# Fitting a nanobody to a DUF5104 protein

This site mixes two kinds of chemistry. Acidic side chains, which need polar partners if they are to give up water, lie beside methionines and aromatic rings that invite nonpolar packing. A binder has to serve both.

The target is a DUF5104 domain-containing protein from Eubacteriales: MFSQNSKKDIEDINKQISSFFEFIDGDIQEYSGDCASSSENNNGNKRIELDGMYHISTSKNEYYLNFYMVYKADDVPSDIGLSKIEIATEQTVNRENFMWDTSENGIFVVRE

The starting binder is a nanobody: EVQLVESGGGLVQAGGSLRLSCVASGIRLSIHIMAWYRQPPGNERDWVATIILEKLTYADSVKGRFTVSRDNAKNTLYLQMNSLEPEDTATYYCWDKNKKIWGQGTLVTVSS

This is the structural model for those sequences.
């Protein structure tokens, strides 16, 4: 579930989900990756974030997927939930100027 | 707070070797796209190398001479520079492509 701080309406999210699955070509064969948590405490208010990255191999292409979510946010409960998923082909990720786009929450295909 | 701190720069003669370190705090390097860049005096920053999960890519100008590695236990990224040439003179920066955060840089000067 996306966080309440993600202000996109349901129609926009549905379009992003559709674009995400249309972007993935072929059948998923393998995936590997990891995630890690980070935490901070500000005067008794705890925040726990998770981020991760996965490599996905399909029968036709290779992809990298990046995600970010907030597991606990005492000061800002509306942040709790999945904030962002981004996906790009391996070719796109290998470009020297590639960066994940962190400007908005949602599900994004990163092209070039 | 996320920080990247480079070290290991200095003066070295052409043909010599140097190893740079980038120590990270506030993130886990292993699940971010990390890169080395360099900025020659009076010039723009140039891409040197990228690490994503276990995959490494290098700029043509440094292939075979520079090697990136990562020590996950120390949360440290390394750049091993061999067969240094005067044109390698630059300030070298560690870059987190997920957080869009630069380190402060470490100066490498290669004398002829």
């Amino acid at each position: 579930m996306f966080s309440q701080n993600s202000k996109k309406d349901i129609e926009d999210i549905n379009k992003q989900i559709s674009s995400f699955f249309e972007f993935i070509d072929g059948d998923i064969q393998e995936y590997s990756g990891d995630c890690a948590s980070s935490s901070e405490n500000n005067n008794g208010n705890k925040r726990i974030e998770l981020d991760g990255m996965y490599h996905i191999s399909t029968s036709k292409n290779e992809y990298y997927l990046n995600f970010y979510m907030v597991y606990k946010a005492d000061d800002v409960p509306s942040d709790i939930g999945l904030s962002k998923i981004e996906i790009a082909t391996e070719q796109t990720v290998n470009r020297e100027n590639f960066m994940w786009d962190t400007s908005e929450n949602g599900i994004f295909v990163v092209r070039e | 707070e996320v920080q990247l701190v480079e070290s290991g720069g200095g003066l070295v003669q052409a043909g010599g070797s140097l190893r740079l370190s980038c120590v990270a705090s506030g993130i886990r390097l292993s699940i971010h796209i990390m890169a080395w860049y360099r900025q020659p005096p009076g010039n723009e920053r140039d891409w040197v190398a990228t690490i994503i999960l276990e995959k490494l890519t290098y700029a043509d100008s440094v292939k075979g001479r520079f090697t990136v590695s990562r020590d996950n236990a120390k949360n440290t990224l390394y750049l091993q520079m061999n067969s240094l040439e005067p044109e390698d003179t630059a300030t070298y920066y560690c870059w987190d492509k997920n957080k869009k955060i630069w380190g402060q840089g470490t100066l490498v000067t290669v004398s002829s």

Numbering is sequential along each chain, not by an antibody scheme. Every structure and change in binding here is predicted, not measured. Substitutions are always in the binder, and each variant is compared with the parent, the best design so far.

## The three CDR loops

Problem: Determine whether predicted binding rises after H32Y and K97Q.

Solution: No, it stays flat, and the parent is kept. In CDR1, tyrosine preserves the hydrogen bond from H32 to target D51. In CDR3, glutamine trades K97's bonds to the backbone of target R95, E96 and F98 for one to that of W100. Binder K99 gains salt bridges to target E49 and D51, while binder W95 and K100 leave target M99. Gains and losses may cancel.

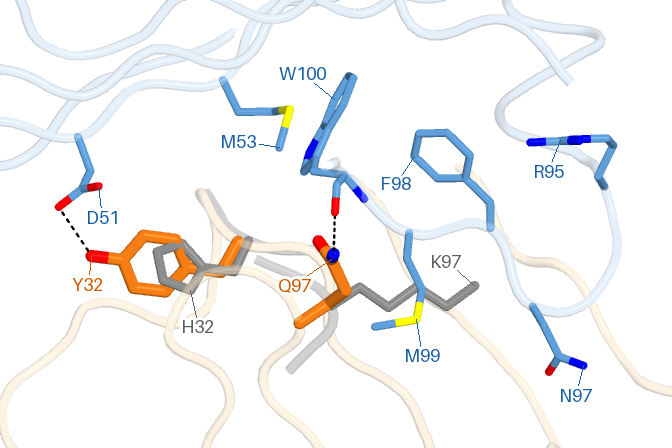
H32Y and K97Q near target D51, M99 and W100, with old side chains gray, new ones orange and target residues blue. Each close-up shows one of several predicted models, with close polar atoms joined by dashes; the description keeps to bonds found in a majority of the models.

Problem: Predict the outcome of I31V and I52G on complex formation.

Solution: Complex formation is predicted to be strongly disfavoured, with no reliable pose. In the parent, I31 rests on target D34, C35, A36 and D51, and I52 in CDR2 on target M53, Y64 and V93. Glycine plausibly leaves a hole in that nonpolar patch, but the two effects cannot be separated.

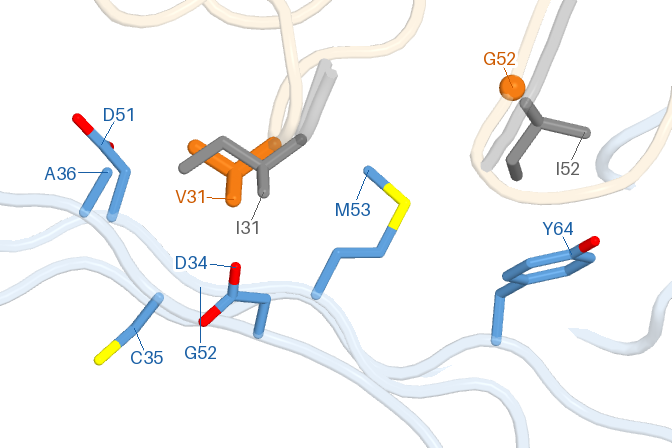
I31V and I52G with target D34, D51, M53 and Y64.

Problem: Do I33V and K100F leave the predicted affinity intact?

Solution: Yes, it is essentially unchanged, and the parent stays. At CDR1 position 33, valine keeps isoleucine's contacts with target F98 and W100 but loses M53. In CDR3, phenylalanine covers target M99, as lysine does, and adds W100. This exchange of nonpolar contacts brings no net gain.

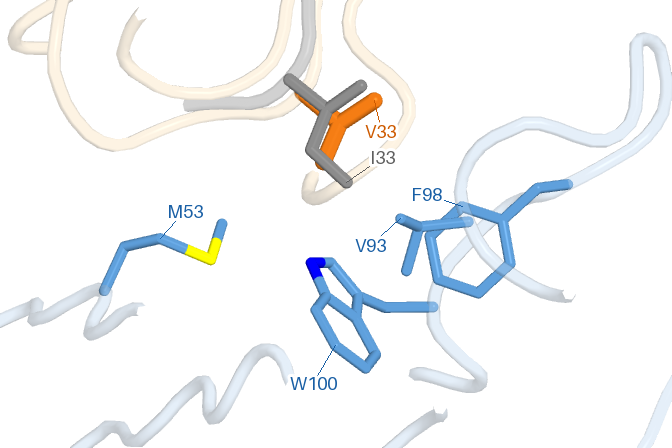
I33V with target M53, F98 and W100.

## CDR2 and CDR3

Problem: How would you describe the predicted impact of T57P and N98Y?

Solution: Negative, most likely, and no dependable pose emerges. The parent's T57 in CDR2 only grazes target N94, whereas N98 in CDR3 hydrogen-bonds to target N66 and lies against W100. Tyrosine may be too large there, or proline may distort the backbone.

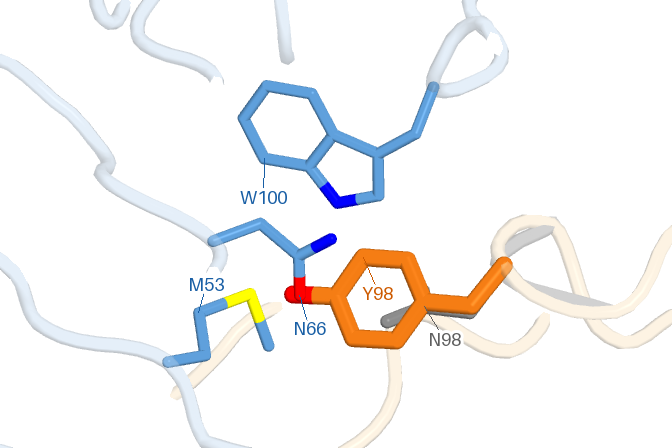
N98Y overlaid on the parent's pose, with target M53, N66 and W100.

Problem: Does E54D make the modelled binder stick better?

Solution: No, predicted binding stays roughly where it was, so E54 is retained. Neither acid makes a lasting target contact from this CDR2 position, which probably explains why shortening it matters little.

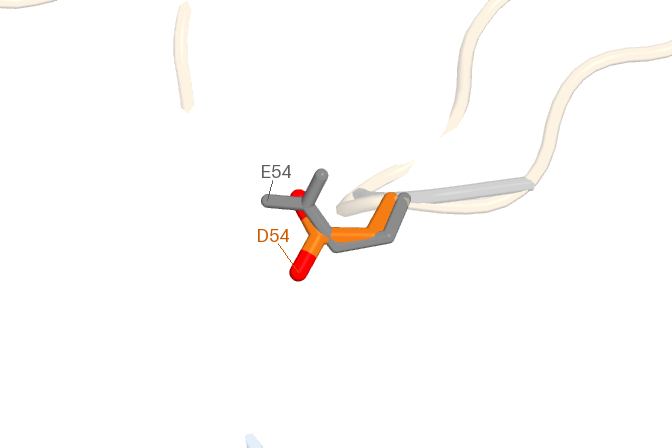
E54D, with no target residue close enough to draw.

Problem: With I52F, would the binder be expected to hold on more firmly?

Solution: No, far less firmly, and the model finds no convincing pose. Phenylalanine is nonpolar too, but its broad, rigid ring probably cannot fit where isoleucine meets target M53, Y64 and V93. Shape appears to matter alongside hydrophobicity.

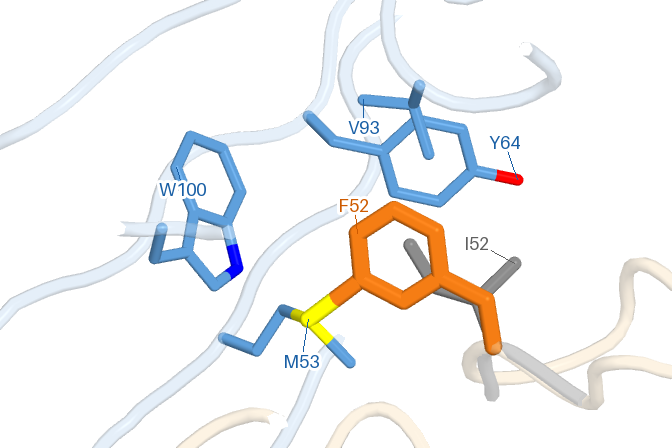
I52F with target M53, Y64, V93 and W100.

Problem: Determine whether predicted binding rises after K97T and N98Y.

Solution: No, it falls, and the pose is uncertain. Threonine is probably too short to reproduce lysine's bonds to the target backbone, while tyrosine replaces the amide that bonds to target N66. Both variants carrying N98Y fare worse, which casts suspicion on it without isolating it.

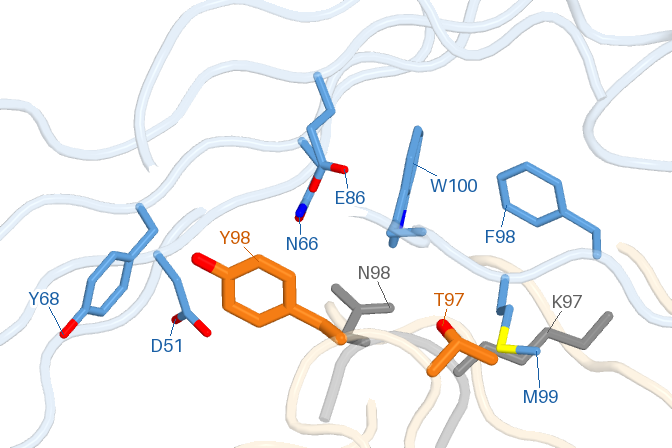
K97T and N98Y with target N66, F98, M99 and W100.

## CDR1 and the target's aspartates

Problem: Predict the outcome of I31T and N98D on complex formation.

Solution: Complex formation is predicted to be favoured, and this variant becomes the parent. Threonine still touches target D34 and C35, exchanges A36 for G52, and hydrogen-bonds to D51, which isoleucine's side chain cannot do. Binder S30 gains a bond to target D34, and binder L53 reaches target G33. D98 only brushes target N66 and W100, where asparagine has firmer contacts. The contacts point to threonine, but this pair alone cannot assign credit.

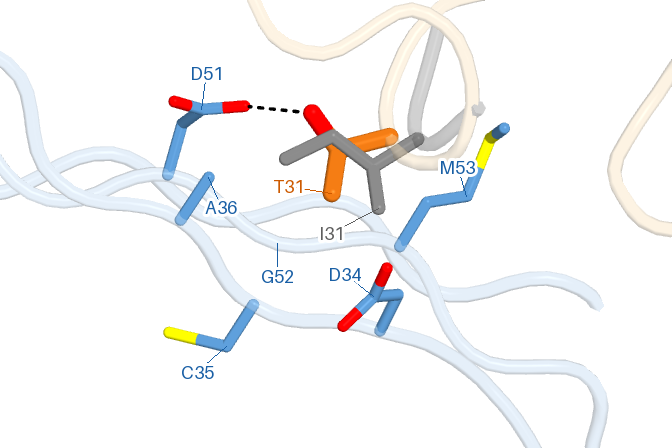
I31T with target D34, C35, D51 and G52.

Problem: Does T31V leave the predicted affinity intact?

Solution: No, it drops, so T31 stays. Valine is nearly threonine's shape, with a methyl in place of the hydroxyl. It packs against target D34, C35, A36 and D51 but forms no hydrogen bond to D51. Binder S30 also loses target D34, and binder I52 loses target V93. This close comparison suggests that the hydroxyl matters beside these acids.

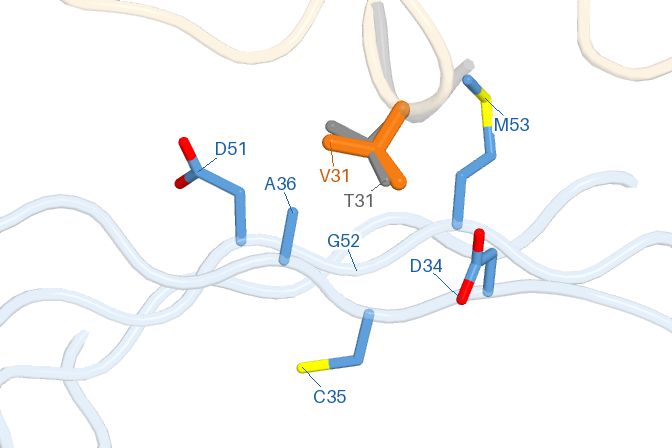
T31V with target D34, C35, A36 and D51.

## Around target M99 and W100

Problem: How would you describe the predicted impact of K97L and K100S?

Solution: Strongly negative, most likely, with no trustworthy pose. Both parent lysines lie against target M99, and K97 bonds to the backbone of target E96 and F98. Leucine's side chain cannot donate such bonds, and serine offers little packing surface. Either could be responsible.

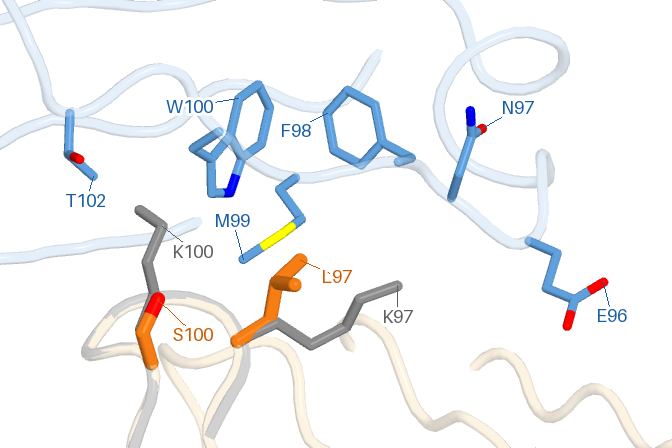
K97L and K100S overlaid on the parent's pose, with target E96, F98, M99 and W100.

Problem: Does I33A make the modelled binder stick better?

Solution: Yes, it improves predicted binding and is carried forward. Alanine gives up most of isoleucine's packing on target M53, F98 and W100. However, binder K97 gains a backbone-to-backbone bond with target W100, and binder D98 now bonds to target N66 and rests on W100. Removing bulk may let CDR3 settle closer. The earlier valine, tried alongside K100F, may not have made enough room.

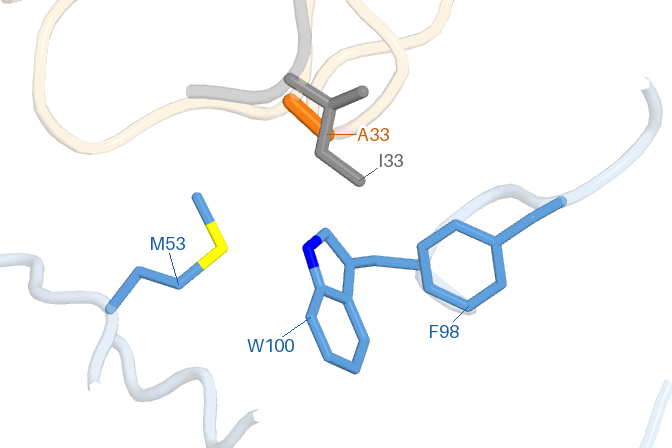
I33A with target M53, F98 and W100.

Problem: With D98N, would the binder be expected to hold on more firmly?

Solution: No, about as firmly as before, and D98 stays. Both residues bond to target N66 and lie against W100, so compact size and hydrogen bonding seem to count more than charge. This also supports threonine as the source of the earlier paired gain.

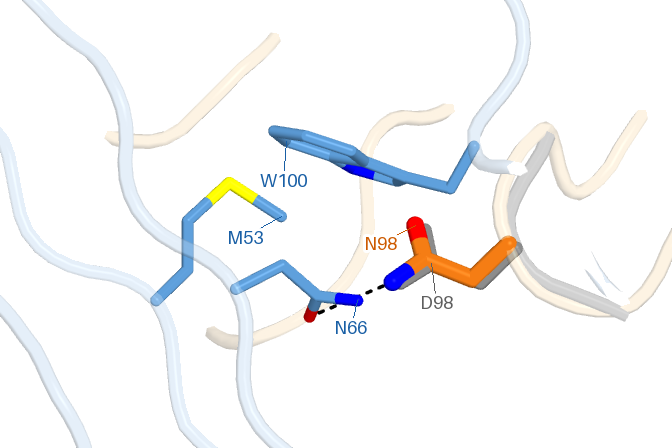
D98N with target M53, N66 and W100.

## The nonpolar patch and its rim

Problem: Determine whether predicted binding rises after T31F and I52Y.

Solution: No, it falls sharply, leaving no credible pose. Phenylalanine removes the hydroxyl that bonds to target D51. Tyrosine puts a ring where I52 fits among target M53, Y64, V93 and F98. Crowding would agree with the I52F result, though either substitution may contribute.

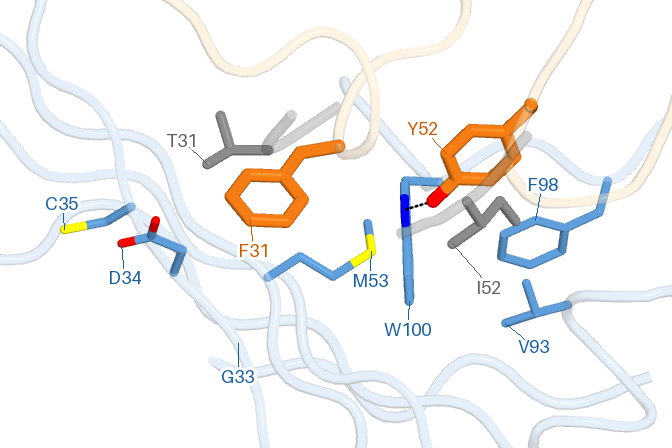
T31F and I52Y with target D34, M53, V93 and F98.

Problem: Predict the outcome of K100H on complex formation.

Solution: Complex formation is predicted to be favoured, making this the new parent. Histidine keeps lysine's contact with target M99, adds T102 and hydrogen-bonds to the backbone of target W100. Elsewhere, binder K55 gains a bond to target N94, while binder W95 leaves target M99. A ring that also hydrogen-bonds may offer what the earlier phenylalanine could not.

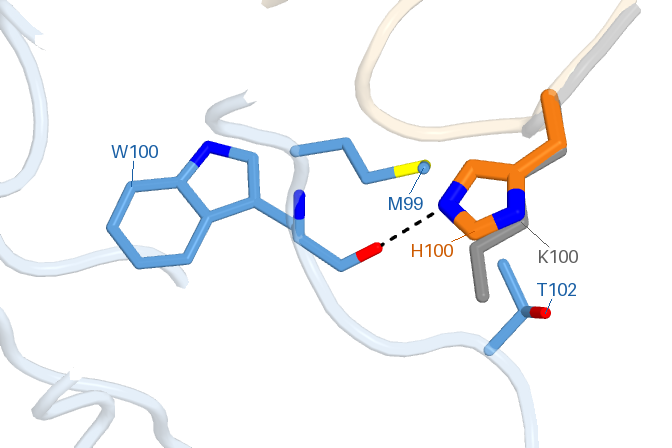
K100H with target M99, W100 and T102.

Problem: Does D98Y leave the predicted affinity intact?

Solution: No, it drops steeply, and no pose can be trusted. Tested alone, tyrosine now accounts for the loss. The space where aspartate meets target N66 and W100 probably cannot hold a large ring.

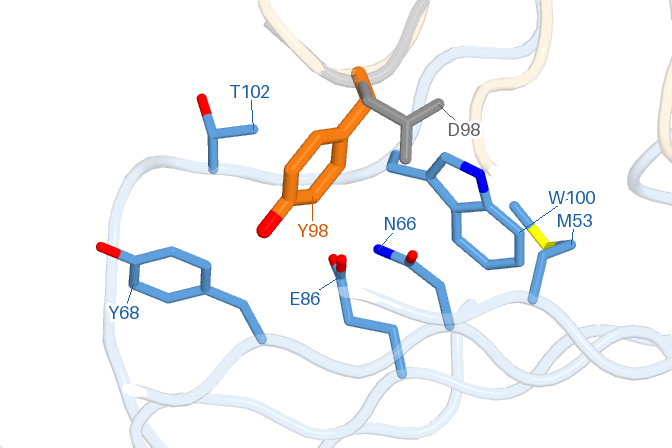
D98Y with target N66, Y68 and W100.

Problem: How would you describe the predicted impact of T31S and D98Y?

Solution: Strongly negative, most likely, again without a reliable pose. Serine keeps a hydroxyl that could reach target D51, but tyrosine removes aspartate's link to target N66. Since D98Y alone causes a large predicted loss, this says little about serine.

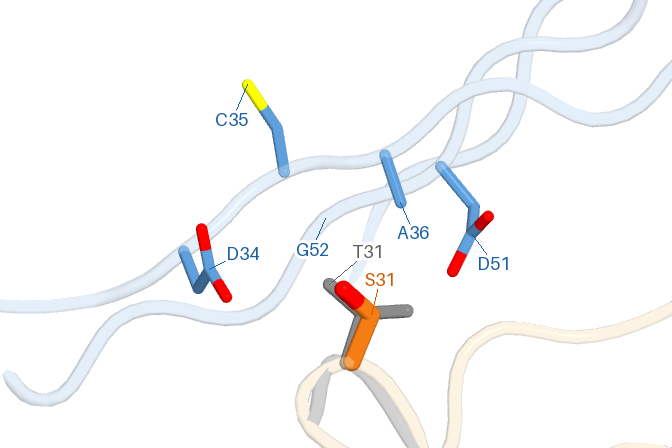
T31S overlaid on the parent's pose, with target D34, C35 and D51.

## What the target wants

The best design carries I31T, I33A, N98D and K100H, and is predicted to bind far better than the start, with a confidently modelled interface.

Its sequence is: EVQLVESGGGLVQAGGSLRLSCVASGIRLSTHAMAWYRQPPGNERDWVATIILEKLTYADSVKGRFTVSRDNAKNTLYLQMNSLEPEDTATYYCWDKDKHIWGQGTLVTVSS

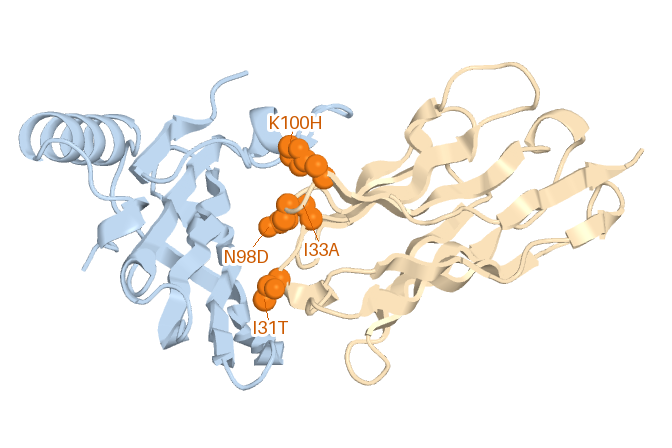
The final complex, with the target pale blue, the binder pale orange and substituted side chains as orange spheres.

The predictions favor hydrogen-bond donors facing target D34 and D51, supplied by binder S30, T31 and H32. They favor a small residue at binder position 33 and isoleucine at 52, which joins binder L53 on target M53 and Y64. Binder K55 pairs with target E90, and framework Y37 and W47 meet target E96, though these positions are untested.

In CDR3, the modelled interface uses K97 to grip the target backbone, aspartate or asparagine at 98 to meet target N66, and histidine at 100 to combine packing with a backbone bond. The predictions argue against valine in place of T31, aromatic rings at 52 and tyrosine at 98 and, less certainly, against glycine at 52 or threonine or leucine at 97.